Side-chain replacements in a nanobody against an RsmD family RNA methyltransferase

A site built from helices and an adjoining strand poses a mixed chemical problem: a binder must cover hydrophobic side chains while leaving backbone groups and nearby charges with suitable partners. Variants of a nanobody were ranked against such a site on an RsmD family RNA methyltransferase from Xanthomonadaceae. Every structure and effect described here was computed, not measured.

Target sequence: MSRPARPAPRGAEGQVRIVGGRWRNTKLAVPDLPGLRPSSDRVRETVFNWLMPRLPGARVLDLFAGAGALGLEAVSRGAAHATLIERDPGLVQRLREHVARLDAADQVQVLQEDALRWLERAPAAQASIVFVD

Starting nanobody sequence: DVQLVESGGGLVQPGGSLRLSCAASGFTFNDALMGWFRQAPGKEREFIGSIIIPEDLTFYAVSEKGRFTISRDNSKNTLYLQMNSLRPEDTAVYYCAAKLIYSDDGRIYWGQGTLVTVSS

In silico complex, binder last:
């Protein structure tokens, strides 16, 4: 005997969306993982309205990429490139799936790295905006 | 009424350090994006960095990211800019700015500025 499934309660697996730009309304799944707390749509809208004069042509570094909401939004809104640093291999795989789905491999690079160790050896001159979460 | 009051500027020798403060009032501090800008004589206002207060998320313009650090003290409604290894090129008026995340008007509030002079 099968019963209809109850609707999942809000928060079983979260989502963020890309708020603006060419990927507007794209949904990014947010796994329920310790320490993964993506910013709200309202916060991201505020950040990127604040950054808007600097985004065209910018090279963005997202040191703790998580679900990718900051780095992907930046490219959606006109940044030339984003490098997403994430150490968790499951999140890295998820990020690479998003990049492939958005056909964005020429604009978005995902690196499985510890951000602090990566910064010790990477030249800072390649980025113009750095997110530190 | 939103007010931002910068302090801590002054004369400092090259290689020195200063910490700037921005005392904020007239809004809920934890509902703001706040940041630091500077303007040298004859130049456009330059973005230094910002913090999204409720998220504790910072972002910086890269030019001097290793020398300048943004922090805050929520109990004092105060934003800070720690400036290390100062150079004569850092001479400018430094401004605190705030944008209220949940306000629909998109307004950016500015302080009056504090002068930093780096000179031997």
């Amino acid at each position: 005997m099968s019963r209809p499934a109850r609707p999942a309660p809000r928060g079983a697996e979260g989502q963020v969306r890309i708020v603006g730009g060419r990927w507007r309304n794209t949904k990014l799944a947010v796994p329920d993982l310790p320490g993964l707390r993506p910013s709200s749509d309202r916060v991201r809208e505020t950040v990127f309205n604040w950054l808007m004069p600097r985004l065209p042509g910018a090279r963005v570094l997202d040191l703790f990429a998580g679900a990718g909401a900051l780095g992907l939004e930046a490219v959606s809104r006109g940044a030339a490139h984003a490098t997403l640093i994430e150490r968790d291999p499951g999140l890295v795989q998820r990020l690479r799936e998003h990049v492939a789905r958005l056909d964005a491999a020429d604009q978005v690079q995902v690196l499985q790295e510890d951000a602090l160790r990566w910064l010790e050896r990477a030249p800072a001159a390649q980025a113009s905006i750095v997110f530190v979460d | 009424d939103v007010q931002l009051v910068e302090s801590g500027g002054g004369l400092v020798q090259p290689g020195g350090s200063l910490r700037l403060s921005c005392a904020a009032s007239g809004f809920t501090f934890n509902d703001a994006l706040m940041g630091w800008f500077r303007q040298a004589p004859g130049k456009e206002r330059e973005f230094i960095g910002s913090i999204i207060i409720p998220e504790d998320l910072t972002f910086y313009a890269v030019s001097e990211k290793g020398r300048f650090t943004i922090s805050r003290d929520n109990s004092k409604n105060t934003l800070y800019l720690q400036m290390n290894s100062l150079r004569p090129e850092d001479t400018a008026v430094y401004y605190c700015a705030a944008k209220l995340i949940y306000s629909d008007d998109g307004r950016i509030y500015w302080g009056q500025g504090t002068l930093v002079t780096v000179s031997s």

Numbering is sequential along each chain and follows no antibody scheme. Each design was made from, and compared with, the best one so far, called the incumbent.

The first replacement, L33I, altered a CDR1 leucine that lay against target Thr46, Val47 and Trp50. The design ranked worse than the start. Isoleucine touched Val43 in place of Val47, and among other changes binder Ser50 lost its hydrogen bond to target Trp50. Branching nearer the backbone may have fitted this helical surface less well.

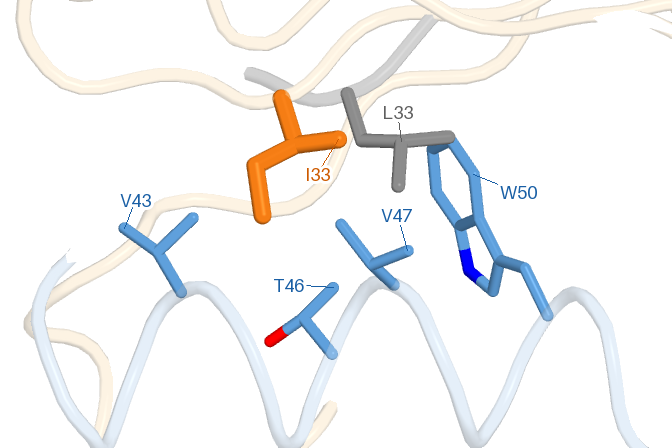
L33I beside target Val43, Thr46, Val47 and Trp50, with the old side chain gray, the new one orange and target residues blue. Dashes in these pictures mark polar contacts in a single prediction; a bond that most other predictions lack is treated as absent in the text.

I53L changed a CDR2 isoleucine that had no consistent contact with the target. The ranking was essentially unchanged, and the start remained the incumbent. Leucine found no partner either, which probably explained the indifference.

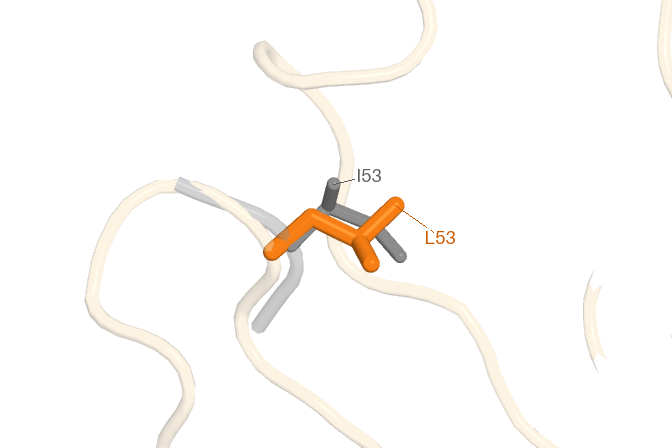
I53L, with no target residue near enough to be drawn.

In CDR2, F59L replaced a ring that touched target Val47, Trp50, Leu51 and Phe131. This design underperformed in silico. Leucine kept the other partners but did not reach Trp50, which also lost its hydrogen bond with binder Ser50 and its contact with binder Lys99. Poorer coverage of the tryptophan was a plausible cost in this background.

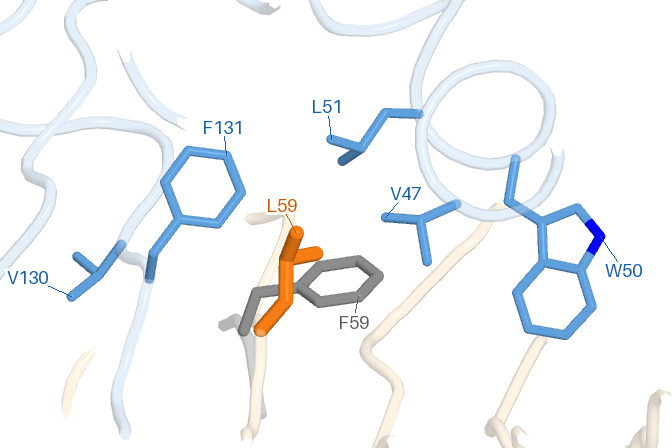
F59L among target Val47, Trp50, Leu51 and Phe131.

Binder Ile108, in CDR3, rested against target Trp50 and was exchanged for its isomer in I108L. The design was predicted to bind far worse. The nanobody could not be placed reliably, so no new contacts could be read, although the result suggested that side-chain shape mattered here beyond hydrophobicity.

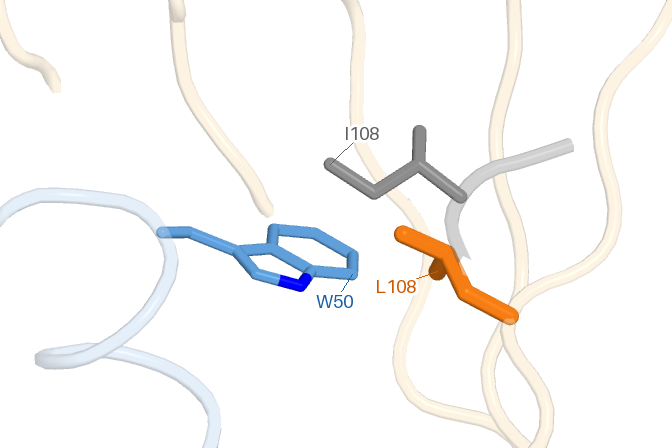
I108L beside target Trp50.

L57N put an amide in place of a CDR2 leucine that contacted target Leu70 and Asp133. The calculation disfavored it. Asparagine hydrogen-bonded to Asp133 but lost Leu70, and the pose shifted, with binder Ile52 leaving target Val47. The polar bond apparently did not repay the lost hydrophobic contact.

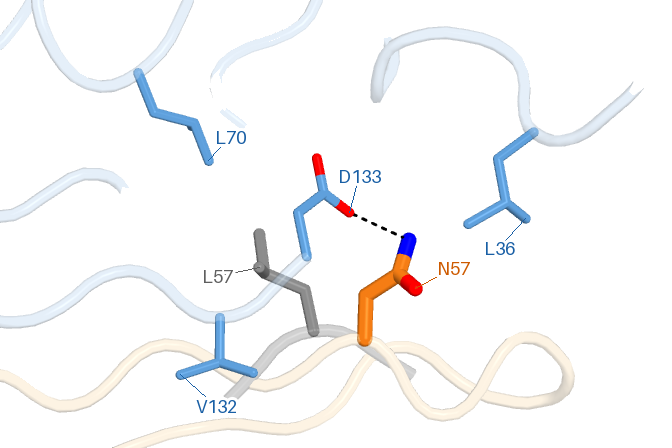
L57N near target Leu36, Leu70, Val132 and Asp133.

L57T exchanged the same leucine, the neighbor of target Leu70 and Asp133, for threonine. This design ranked far worse and yielded no dependable model of the complex. Taken together, the two polar replacements suggested a need for leucine's nonpolar reach.

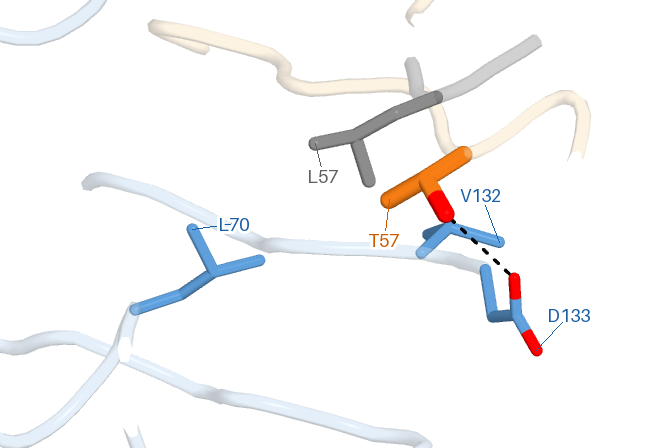
L57T near target Leu70, Val132 and Asp133.

K99Q removed the charge of a CDR3 lysine that lay along target Thr46 and Trp50. The design outperformed the start in silico and became the incumbent. Glutamine gave up the Trp50 contact but hydrogen-bonded to Thr46, while binder Glu46 gained a salt bridge to target Arg54. A neutral amide may have been easier to bury than a charge. The salt bridge and a bond to Thr46 had also appeared with L33I and L57N, so they alone were unlikely to explain the gain.

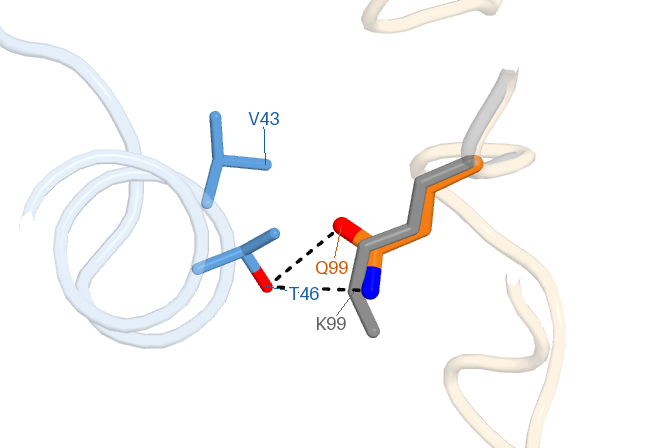
K99Q beside target Val43 and Thr46, with the old binder laid onto the new pose.

On the K99Q background, Y102R replaced a CDR3 tyrosine that only grazed target Arg42. The design was predicted to bind worse. Arginine made no lasting contact with the target. Repulsion from Arg42 was possible, but the contacts did not establish a cause.

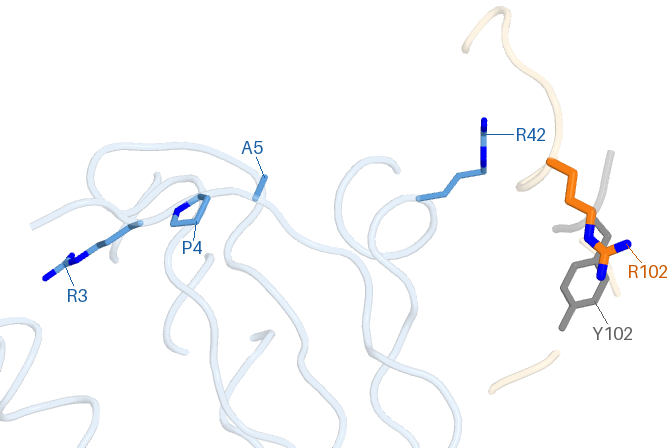
Y102R near target Arg3, Pro4, Ala5 and Arg42.

D31W introduced a large ring in CDR1, where aspartate had no regular target partner. The design ranked level with the incumbent and was not kept. Tryptophan reached target Val43, and the hydrogen bond from binder Gln99 moved from target Thr46 to Trp50. Extra contact at this apparently peripheral position brought no net benefit.

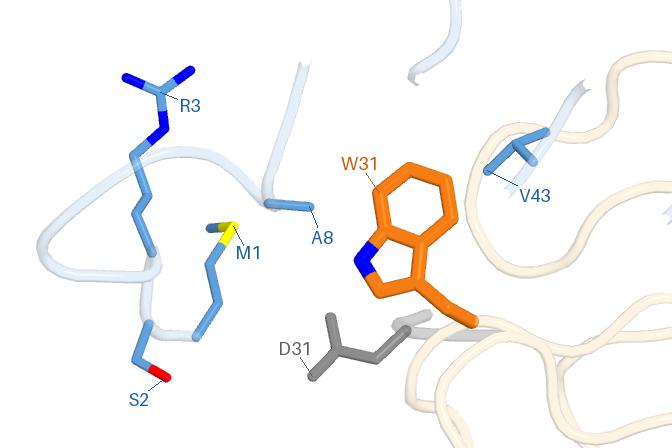
D31W near target Met1, Ser2, Arg3, Ala8 and Val43.

I52V shortened a CDR2 isoleucine that, in the incumbent, touched target Val43. The calculation favored this design, and I52V/K99Q was carried forward. Valine retained Val43 while the pose shifted. Binder Gln99 now lay against target Trp50 and hydrogen-bonded to it, and binder Phe59 traded target Leu70 for Leu51. The smaller side chain may have let the nanobody settle more comfortably against the helix.

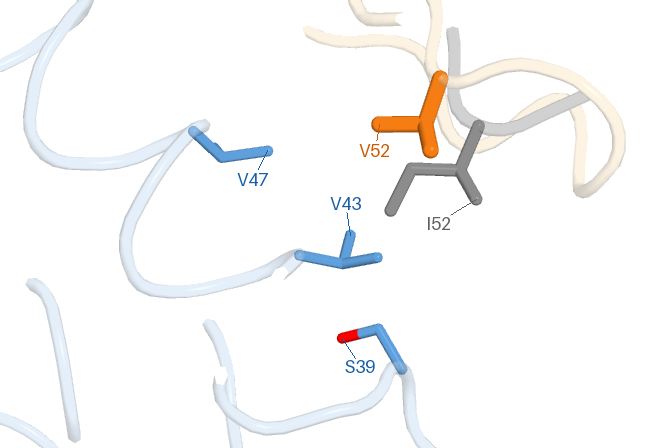
I52V beside target Ser39, Val43 and Val47.

D56G removed the side chain of a CDR2 aspartate in marginal contact with target Val132. Predicted binding stayed about the same, and the incumbent stood. Glycine was equally marginal at Val132, although binder Phe47 gained contact with target Arg54. The carboxylate probably contributed little.

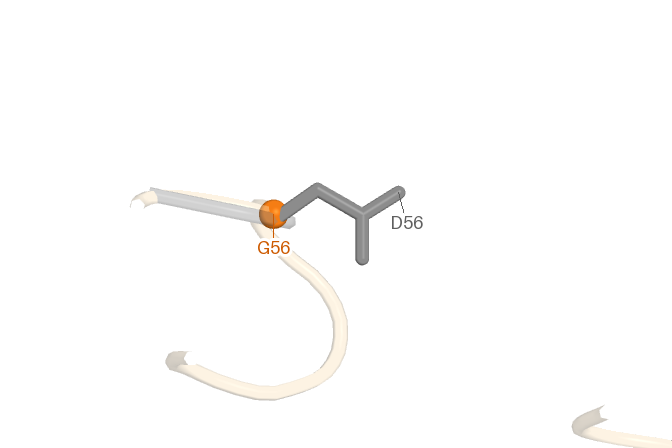
D56G, with no target residue close enough to be shown.

F59V returned to binder Phe59, which by then touched target Val47, Leu51 and Phe131. The design ranked better, making I52V/F59V/K99Q the incumbent. Valine kept Leu51 and Phe131, and binder Phe47 gained a backbone hydrogen bond to target Arg54. Unlike leucine, valine branches at the beta carbon, which may have suited a position between binder Thr58 and Tyr60, both paired with the target strand. The background also differed from that of F59L, however: the ring no longer touched Trp50, so removing it may have cost less.

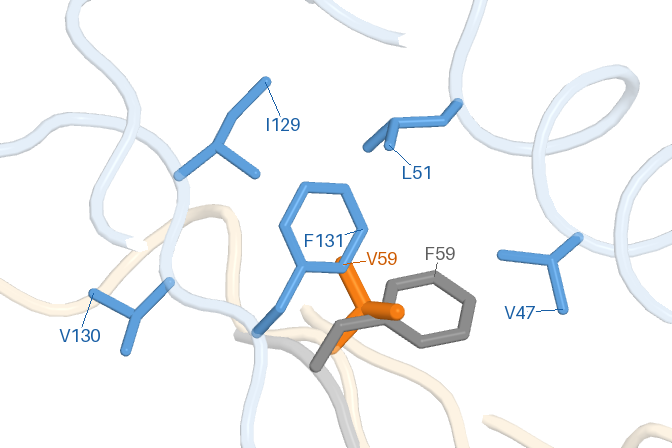
F59V among target Val47, Leu51, Ile129, Val130 and Phe131.

Y102F deleted the hydroxyl of binder Tyr102, which now hydrogen-bonded to target Ser40 and leaned on Arg42. The calculation showed no clear preference, so tyrosine stayed. Phenylalanine lost the bond but preserved the Arg42 contact. Read alongside Y102R, this suggested that the ring mattered more than its hydroxyl.

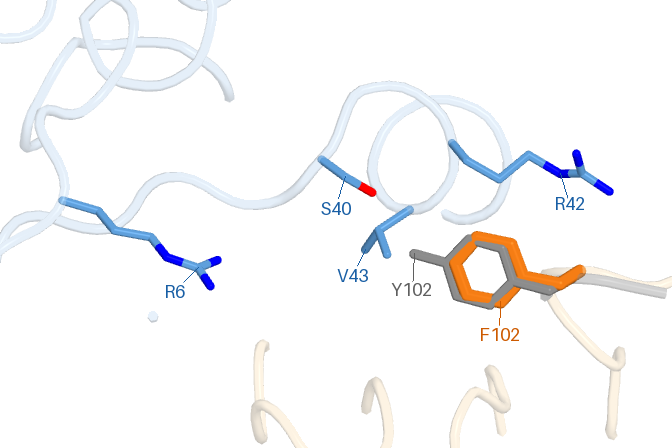
Y102F near target Arg6, Ser40, Arg42 and Val43.

V59I added a carbon to the binder valine lying against target Leu51 and Phe131. The design performed about as well as the incumbent in silico and was not adopted. Isoleucine held both partners and also reached Val47, implying room for either beta-branched residue.

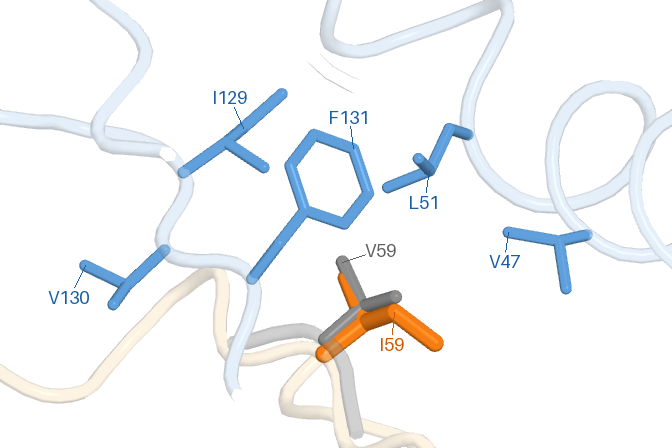
V59I among target Val47, Leu51, Ile129, Val130 and Phe131.

A97S added a hydroxyl to a CDR3 alanine adjoining target Trp50. The ranking hardly moved, and alanine was retained. Serine maintained the contact without a new hydrogen bond to the target, presumably being small enough to occupy the same space.

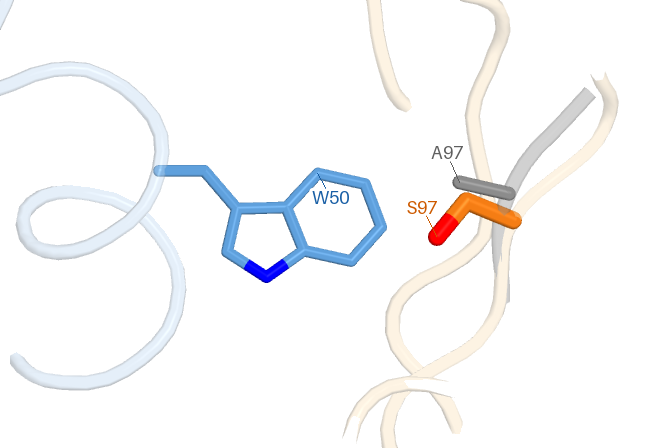
A97S beside target Trp50.

The best design overall was I52V/F59V/K99Q, which ranked far better than the start and had a confidently predicted interface.

Its sequence: DVQLVESGGGLVQPGGSLRLSCAASGFTFNDALMGWFRQAPGKEREFIGSIVIPEDLTVYAVSEKGRFTISRDNSKNTLYLQMNSLRPEDTAVYYCAAQLIYSDDGRIYWGQGTLVTVSS

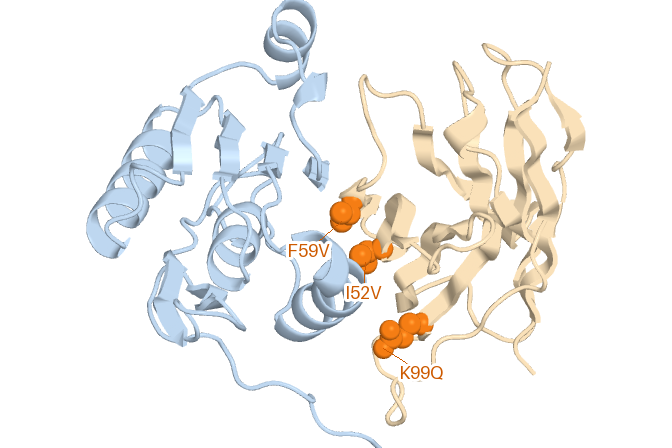
The whole final complex, with the target pale blue, the binder pale orange and the I52V/F59V/K99Q side chains as orange spheres.

The predictions favored a binder that surrounded target Trp50 with Leu33, Phe37, Phe47 and Ile108, a small residue at position 97, and glutamine rather than lysine at 99. Binder Thr58 and Tyr60 paired through their backbones with target Val132 and Val130. Around this pairing, the preferred binder side chains were leucine at 57, valine at 52 and, with I52V/K99Q present, valine or isoleucine at 59. At the polar margins, binder Glu46 formed a salt bridge with target Arg54, while target Arg42 met the CDR3 backbone and an aromatic ring at binder position 102. The calculations argued against short polar residues at 57, arginine at 102, leucine at 59 in the starting background, and treating leucine and isoleucine as interchangeable at 33 or 108.